# A minibinder at the surface of a bacterial methyltransferase

The target is a bacterial class I SAM-dependent methyltransferase.

Target sequence: MSQKTDGLHAVLSHPAVYDLLQNLLGARRSRARLIQDHIRPRQGDHVLDIGCGTGELFSQLPAGLRYIGFDLSQAYIEAARKRFGDRARFECMDVADYEVGQELQQKADLVLAIGILHHLDDARARSLMRTAHAALKPGGRFISLDGAYVDGQSAIAHGLISRDRGQSIRTPSAYQALAEAEFGMVKGQVRSDMLFVPYTHYIMECVR

Starting binder sequence: MSEQERYLAEAVRDARSKGRSPKITAGAVVALYLRMLANGFDVSLEGLERFADRLEDPELREALRRYIEELR

Structure prediction before any mutation:
Amino acid sequence: MSQKTDGLHAVLSHPAVYDLLQNLLGARRSRARLIQDHIRPRQGDHVLDIGCGTGELFSQLPAGLRYIGFDLSQAYIEAARKRFGDRARFECMDVADYEVGQELQQKADLVLAIGILHHLDDARARSLMRTAHAALKPGGRFISLDGAYVDGQSAIAHGLISRDRGQSIRTPSAYQALAEAEFGMVKGQVRSDMLFVPYTHYIMECVR
Amino acid sequence: MSEQERYLAEAVRDARSKGRSPKITAGAVVALYLRMLANGFDVSLEGLERFADRLEDPELREALRRYIEELR
């Protein structure tokens, strides 16, 4: 059981297999809905994507954006650079511990953290959001999406969320409180229609 | 009803209520099965096969059976 599960986890963690599985669950459609309903990028926007992975979100964003993706994984960043060339910039960096330098301060229209906050304890999540706030222009927006515990959610959604590898999956009110510590305006929304299976997310739009 | 059966049936009902195609639904069901297996749920390929065989929609049943063949 445990040896079999460990081998399966290793195979399912391979980038190509992981992406295929996520797309069968509806990840591509989820990203399209997120872009259309919440991110809503405009031509020429400066976008910082925290936790960009291999660049799947970038592949779905419209043309004409100034995009920088950040991820802790050198392997993912190398794959993203190989995939996209000079169409976008990708950096291996822990943004939660990064102090915004002059070159990034107040220059972003959008900062994205998609599937990231639930991997971070409160201190690191606040640090990430503080960095995002510092990087944003006045009126710029921080957008996050994470799995959430919600009263009355479907049994399958709860089962999947409770076994998710993210160590800091929270209720909507807990996510909201973290964001309100760093942003003056936070609009949150519970959605259970993002994937092809029942799953519950909390999506936040935070305005500088 | 087994936990596997209950979860897979809920996923199919949800997909049907949202008008999703049998092909998309079959892909979601097999991906859900694999994720449940990886996360230590009590699921099996034999259970997935029985679930597929019980589906009344022949297009969904056949699509899911094709995915199951790929898992062998």

All structures, and the effect of every substitution, are inferred from computational predictions rather than measured.

## Helix 2 and the loop that follows it

The first step is Phe41→Tyr, in a binder loop where the phenyl ring rests on target Gly159, Leu160 and Arg163. The predicted verdict is detrimental, so the starting design remains the reference, the best design so far. Tyr41 hydrogen-bonds to the Gly159 backbone and keeps Arg163, but no longer packs against Gly159 or Leu160. The polar bond probably fails to repay the lost nonpolar contact.

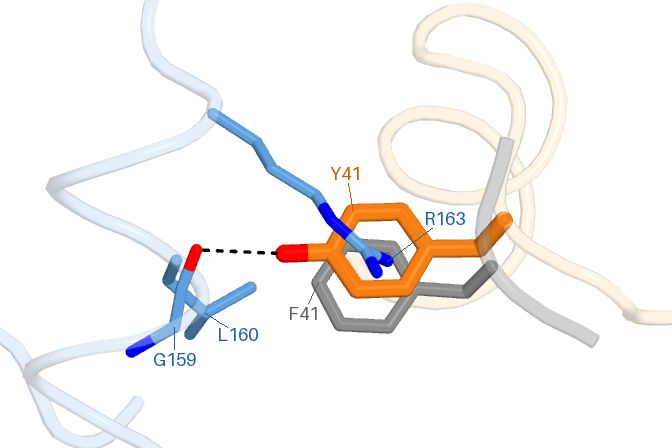
Phe41→Tyr, with the old side chain gray, the new one orange, and target Gly159, Leu160 and Arg163 blue. Throughout, dashed lines are the polar contacts of just the one model drawn; some don't hold up in repeat predictions, and the text doesn't count them.

The next step pairs Arg35→Met in helix 2 with Leu45→Arg in helix 3. Arg35 forms a salt bridge with target Asp164, while Leu45 has no lasting contact. This variant is predicted to bind far better and becomes the reference. Met35 lies against target Leu25 and Leu160, binder Val30 and Tyr67 gain contact with target Leu24, and Arg45 stays off the interface. A flexible, nonpolar chain plausibly suits these leucines better than a charged one, although the two substitutions are not separated here.

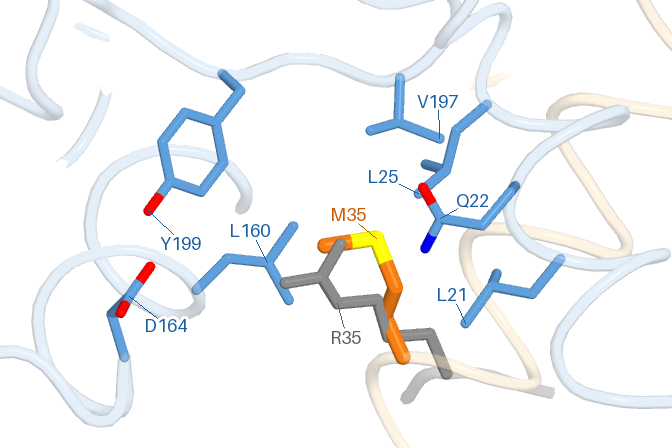
Arg35→Met among target residues including Leu25, Leu160, Asp164 and Tyr199.

## The contacts with target Leu20 and Leu24

Val30→Ile enlarges a helix 2 side chain that touches target Leu24. Put simply, the binder is expected to hold about as tightly as before, and the substitution is not kept. Ile30 meets the same leucine, and its extra carbon finds no new partner.

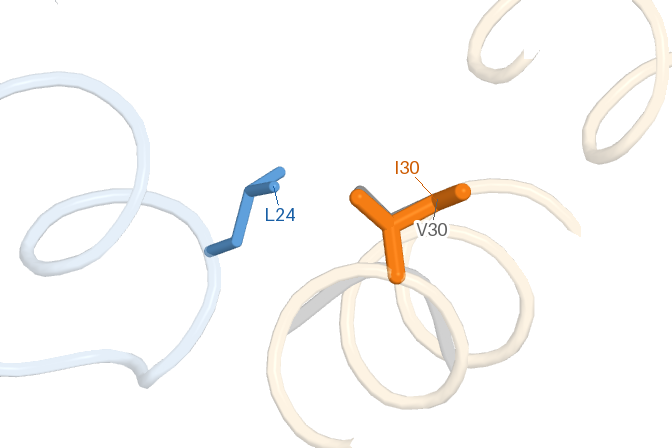
Val30→Ile beside target Leu24.

Glu70→Gln removes a charge from helix 4, where the glutamate only grazes target Leu20. The computed affinity roughly equals that of the reference, which stays. Gln70 is just as peripheral, which may be why the charge matters little.

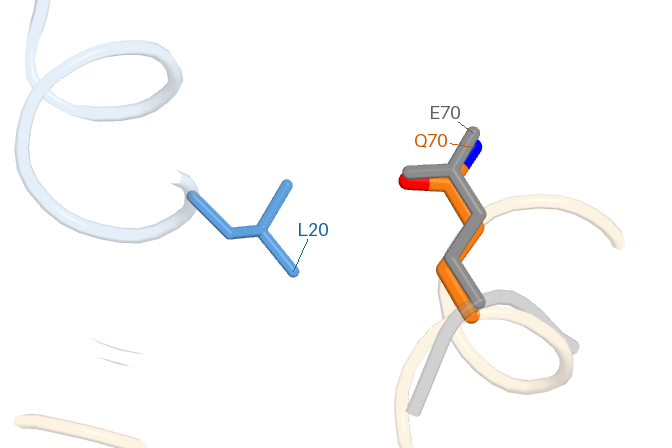
Glu70→Gln beside target Leu20.

Val30→Ile and Glu70→Gln are then combined, altering the residues next to target Leu24 and Leu20 at once. In predicted binding, the pair is on par with the reference and is set aside. Ile30 still touches Leu24, while Gln70 has no persistent partner.

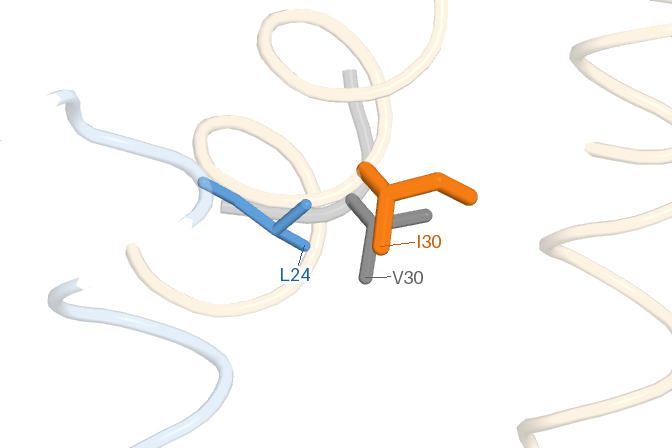
Val30→Ile in the double variant, with target Leu24.

## The binding face of helix 2

Ala31→Val adds two methyl groups where binder helix 2 meets target Leu24 and Leu25. Judged against the reference, it confers greatly diminished binding in the model and is dropped. Val31 touches both leucines, but binder Val30 loses target Leu24 and binder Leu32 loses target Leu160. The branched side chain appears to wedge the surfaces apart where alanine lets them close.

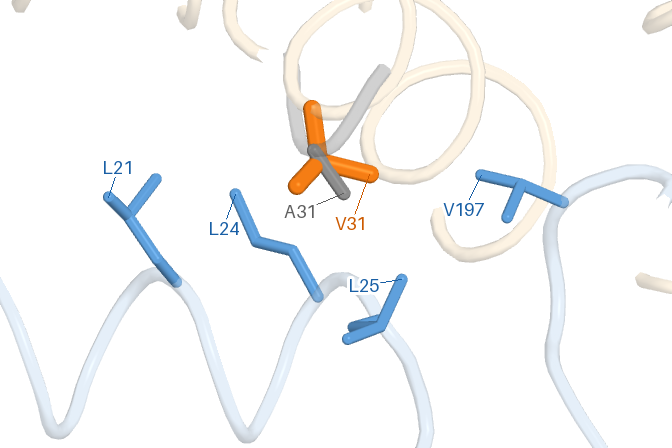
Ala31→Val with target Leu21, Leu24, Leu25 and Val197.

Leu37→Arg comes with Val43→Leu. Binder Leu37 sits against target Leu8 and Val11, whereas Val43, in the loop, makes no regular contact. The computed verdict is strongly detrimental, and the reference stands. Arg37 merely brushes Leu8 and Leu43 remains unengaged. Trading a hydrophobic contact for a charge is the likely cost, despite a new hydrogen bond from the backbone of binder Gly40 to target Arg163, but Leu43 may contribute.

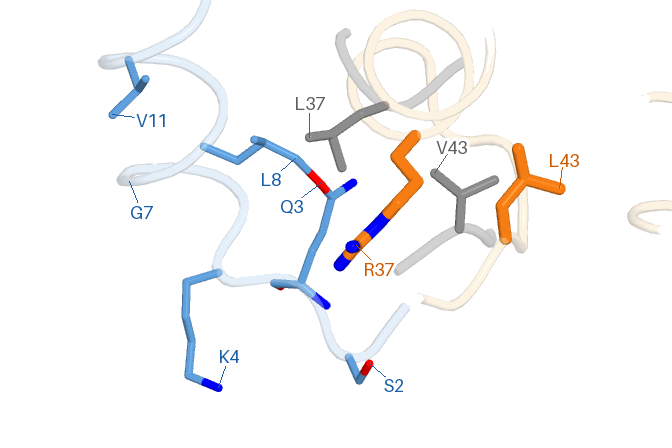
Leu37→Arg and Val43→Leu, with target residues including Lys4, Leu8 and Val11.

Ala31→Leu and Leu32→Ile alter adjacent binder residues, the first touching target Leu24 and Leu25, the second target Ile156 and Leu160. The variant is predicted to bind far worse and is discarded. No reliable bound arrangement emerges, so its contacts cannot be read. Crowding at position 31 would agree with the valine result, though the isoleucine may also fit poorly.

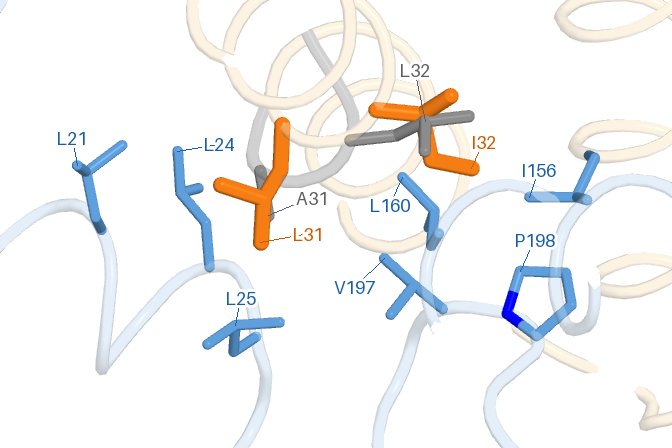
Ala31→Leu and Leu32→Ile, with target residues including Leu24, Leu25, Ile156 and Leu160.

Leu37→Ser and Phe41→Gly shrink the binder residues that cover target Leu8 and Val11 and target Gly159, Leu160 and Arg163, respectively. In short, the binder is expected to stick less tightly, and neither is retained. Neither new residue keeps a stable contact. Less nonpolar surface is presumably buried, and glycine may also loosen the loop.

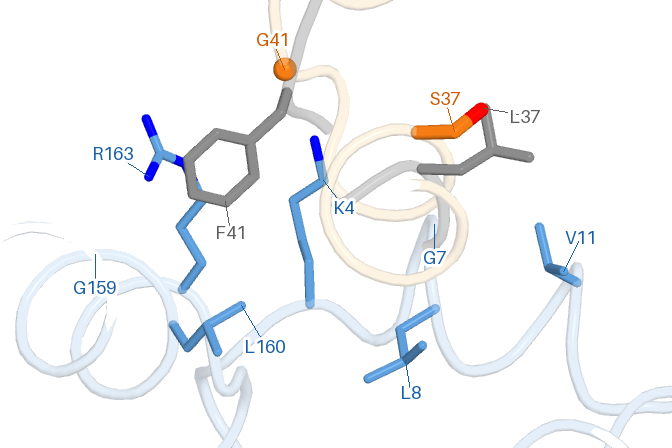
Phe41→Gly and Leu37→Ser, with target residues including Leu8, Val11, Leu160 and Arg163.

Met35→Tyr is coupled with Leu37→Lys. The methionine spans target Leu25 and Leu160, and the leucine contacts target Leu8 and Val11. The modelled affinity falls far below that of the reference, which is unchanged. Tyr35 retains only Leu160, and Lys37 has no settled partner. A rigid ring and a charged chain may each match their nonpolar surroundings poorly, but their shares cannot be assigned.

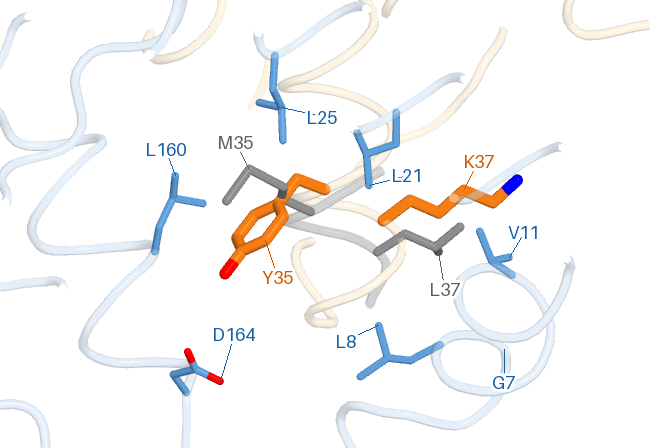
Met35→Tyr and Leu37→Lys, with target residues including Leu8, Val11, Leu25 and Leu160.

## Helices 1 and 4 alongside helix 2

Tyr7→Phe changes a helix 1 ring lying on target Ala155 and Ile156, while Leu34→Ala shortens a helix 2 residue on target Leu21. For predicted binding, the variant is inferior to the reference and is left behind. Both new residues keep those partners, although binder Lys18 loses a hydrogen bond to the backbone of target Ser192. Alanine probably covers Leu21 less fully, but the contacts do not settle the cause.

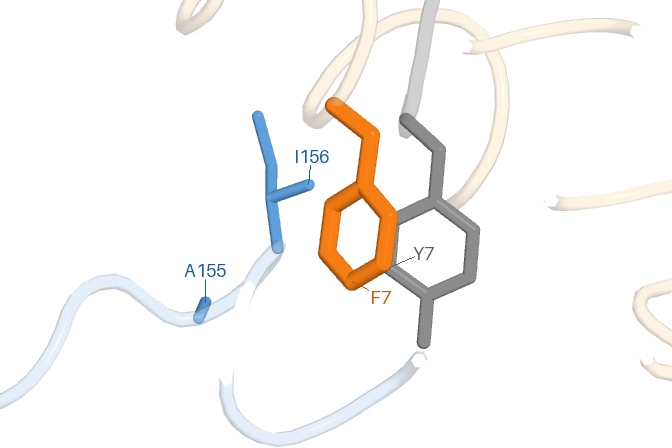
Tyr7→Phe beside target Ala155 and Ile156.

Leu64→Ala and Glu70→Gln both fall in helix 4, where Leu64 has no sustained target contact and Glu70 skims target Leu20. Compared with the reference, they confer improved computed binding, and both are carried forward. Gln70 now rests on Leu20, while Ala64 stays off the target. Because Glu70→Gln alone is neutral, the gain seems to need Ala64, perhaps through a change in how helix 4 settles.

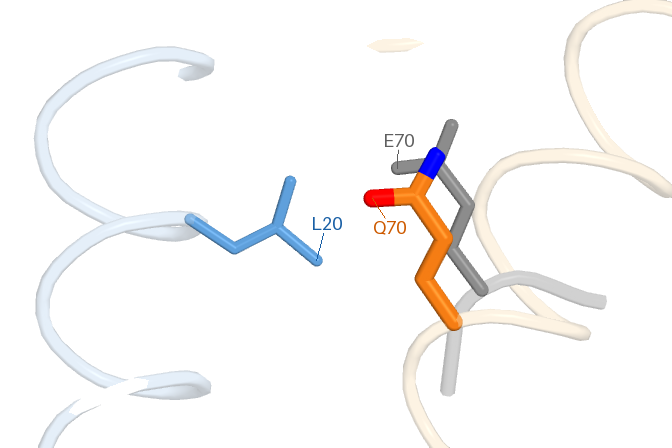
Glu70→Gln in the double variant, with target Leu20.

Met35→Arg and Gln70→Glu restore two starting residues. In the new reference, Met35 touches target Leu25, Leu160 and Tyr199, and Gln70 touches target Leu20. The predicted verdict is unfavorable, so Met35 and Gln70 stay. The binder shifts on the target: Arg35 lies against target Tyr18 and hydrogen-bonds to target Gln22 and the Leu160 backbone, while Glu70 disengages. Binder Val30 and Leu32 lose target Leu24 and Ile156, respectively, suggesting that satisfying the arginine costs nearby packing, though Glu70 may share the penalty.

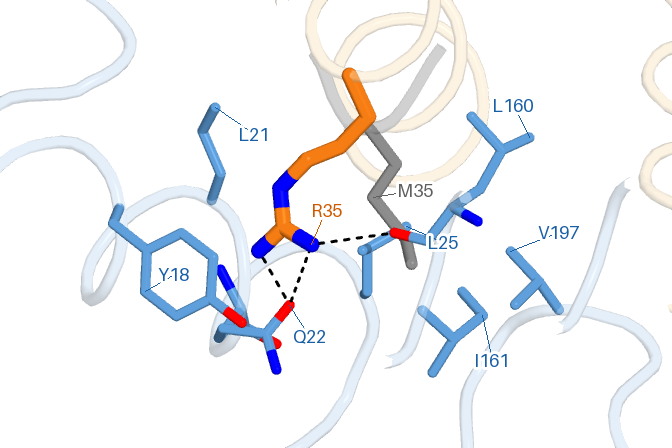
Met35→Arg among target residues including Tyr18, Gln22, Leu25 and Leu160.

## Along helix 2, from target Phe196 to Arg163

Ile24→Tyr and Asn39→Gly lie at opposite ends of helix 2. Ile24 leans on target Phe196, and Asn39 lightly touches target Leu160, Arg163 and Asp164. This variant binds much worse in the prediction and is not adopted. Tyr24 keeps Phe196, Gly39 only skirts target Arg163 and Arg165, and binder Phe41 loses Leu160. Glycine may fray the helix end, or the tyrosine may be too bulky.

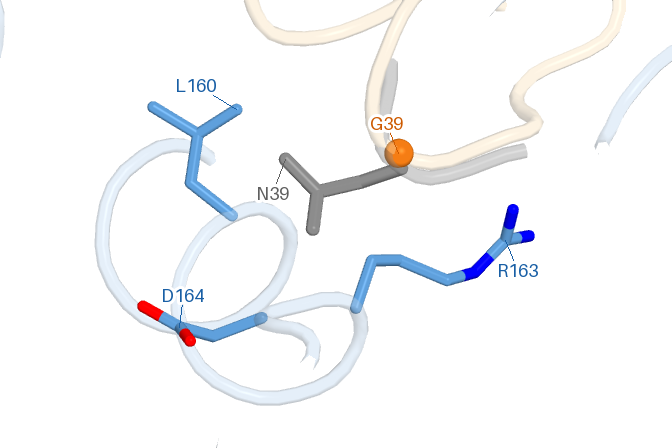
Asn39→Gly with target Leu160, Arg163 and Asp164.

Met35→Phe alone replaces the chain that reaches target Leu25, Leu160 and Tyr199. Simply put, the binder is expected to hold far less tightly, and methionine is retained. Phe35 contacts target Leu160 and Asp164 but misses Leu25 and Tyr199. Hydrophobicity is apparently not enough: as the tyrosine variant also suggests, the site seems to need a slender chain that can bend.

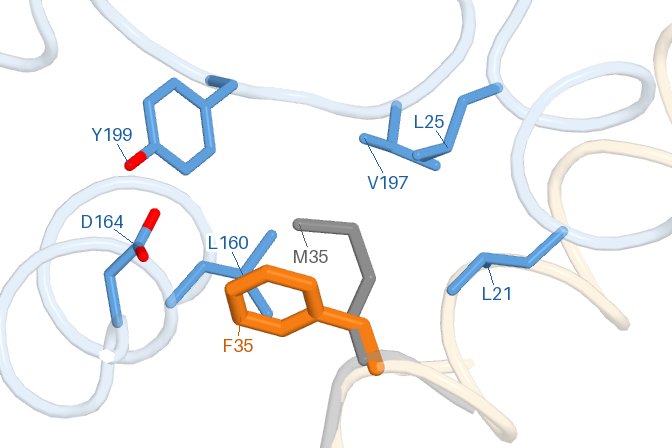
Met35→Phe among target residues including Leu25, Leu160, Asp164 and Tyr199.

Asn39→Tyr puts a ring where asparagine makes glancing contact with target Leu160, Arg163 and Asp164. The predicted affinity about matches that of the reference, so Asn39 remains. Tyr39 packs against all three and target Leu8, and binder Glu10 and Lys18 gain hydrogen bonds to the target. These added contacts do not explain the unchanged outcome.

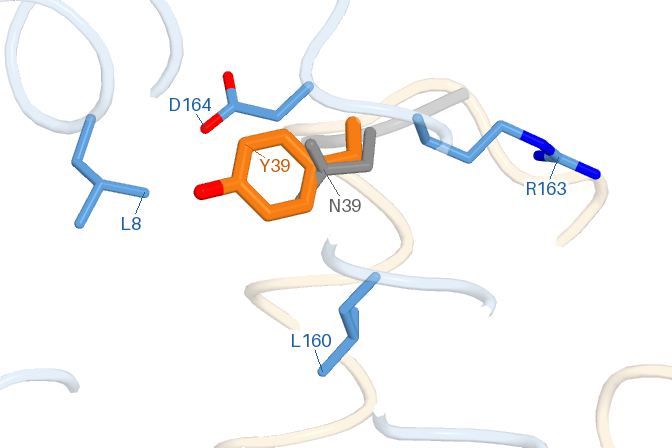
Asn39→Tyr with target Leu8, Leu160, Arg163 and Asp164.

## Helix 4 and the middle of helix 2

Leu60→Ala trims a helix 4 residue with no consistent target contact. In modelled binding, the variant is superior to the reference and replaces it. Ala60 is also off the interface, yet binder Lys18 gains a hydrogen bond to the target Ser192 backbone and contact with target Asp193, and binder Met36 reaches target Ile156. The effect is presumably indirect, through repacking of the binder's helices.

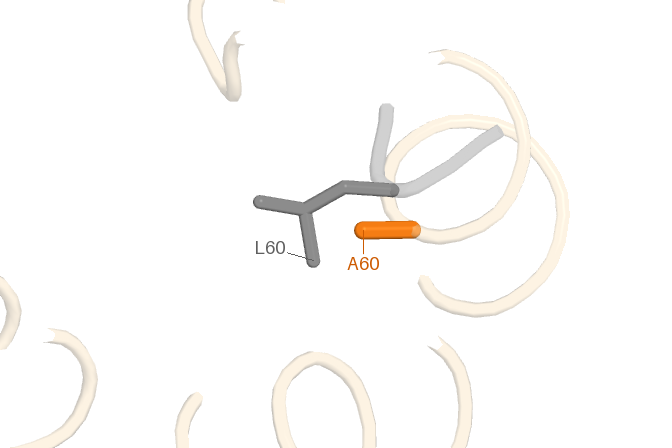
Leu60→Ala, with no target residue near enough to be drawn.

Val30→Met and Ala31→Tyr enlarge two binder residues that touch target Leu24, with Ala31 also meeting target Leu25. Set against the reference, they confer sharply diminished predicted binding and are rejected. The complex cannot be modelled with confidence. Excess bulk at position 31 is again plausible, although Met30 is never tested alone.

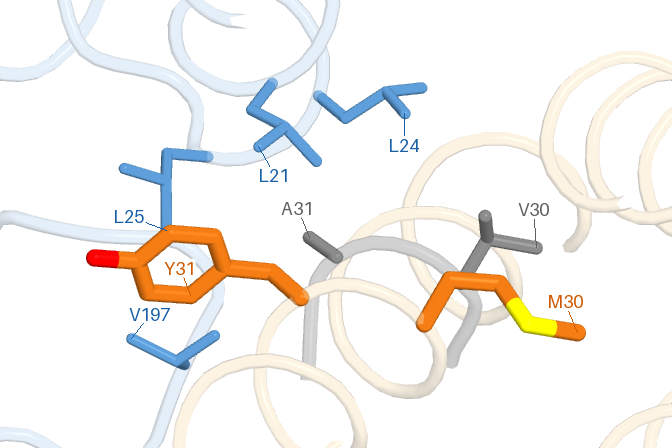
Ala31→Tyr and Val30→Met with target Leu21, Leu24, Leu25 and Val197.

## The interface as a whole

The best design carries Arg35→Met, Leu45→Arg, Leu60→Ala, Leu64→Ala and Glu70→Gln, and is predicted to bind far better than the start.

Final binder sequence: MSEQERYLAEAVRDARSKGRSPKITAGAVVALYLMMLANGFDVSREGLERFADRLEDPEAREAARRYIEQLR

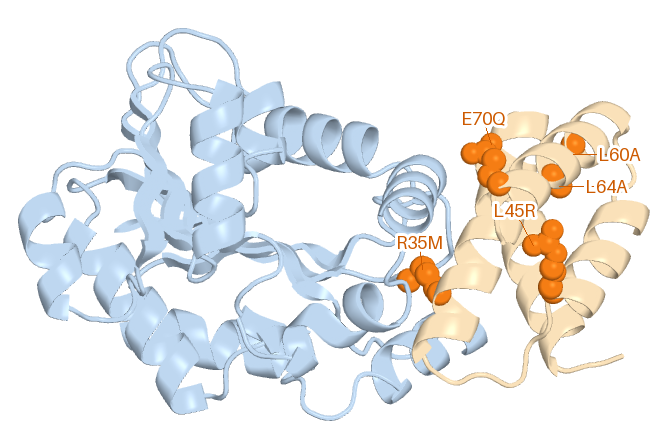
The final complex, with the target pale blue, the binder pale orange, and side chains that differ from the start as orange spheres.

The predictions favor a closely fitted, mostly nonpolar helix 2. They prefer a very small residue, Ala31, against target Leu24 and Leu25, and a flexible hydrophobic one, Met35, among target Leu25, Leu160 and Tyr199. Binder Leu32, Leu34 and Leu37 appear worth keeping, though each is changed only in a pair, and position 41 prefers phenylalanine to tyrosine. Around this center, binder Tyr7 covers target Ala155 and Ile156, binder Ile24 meets target Phe196, and binder Tyr67 and Gln70 reach target Leu24 and Leu20.

Binder position 30 accepts valine or isoleucine, and position 39 asparagine or tyrosine. Alanines at 60 and 64 seem to help from outside the interface. The predictions argue against added bulk at 31, rings or arginine at 35 and, on the evidence of paired substitutions, polar or charged residues at 37 and glycine at 39 or 41.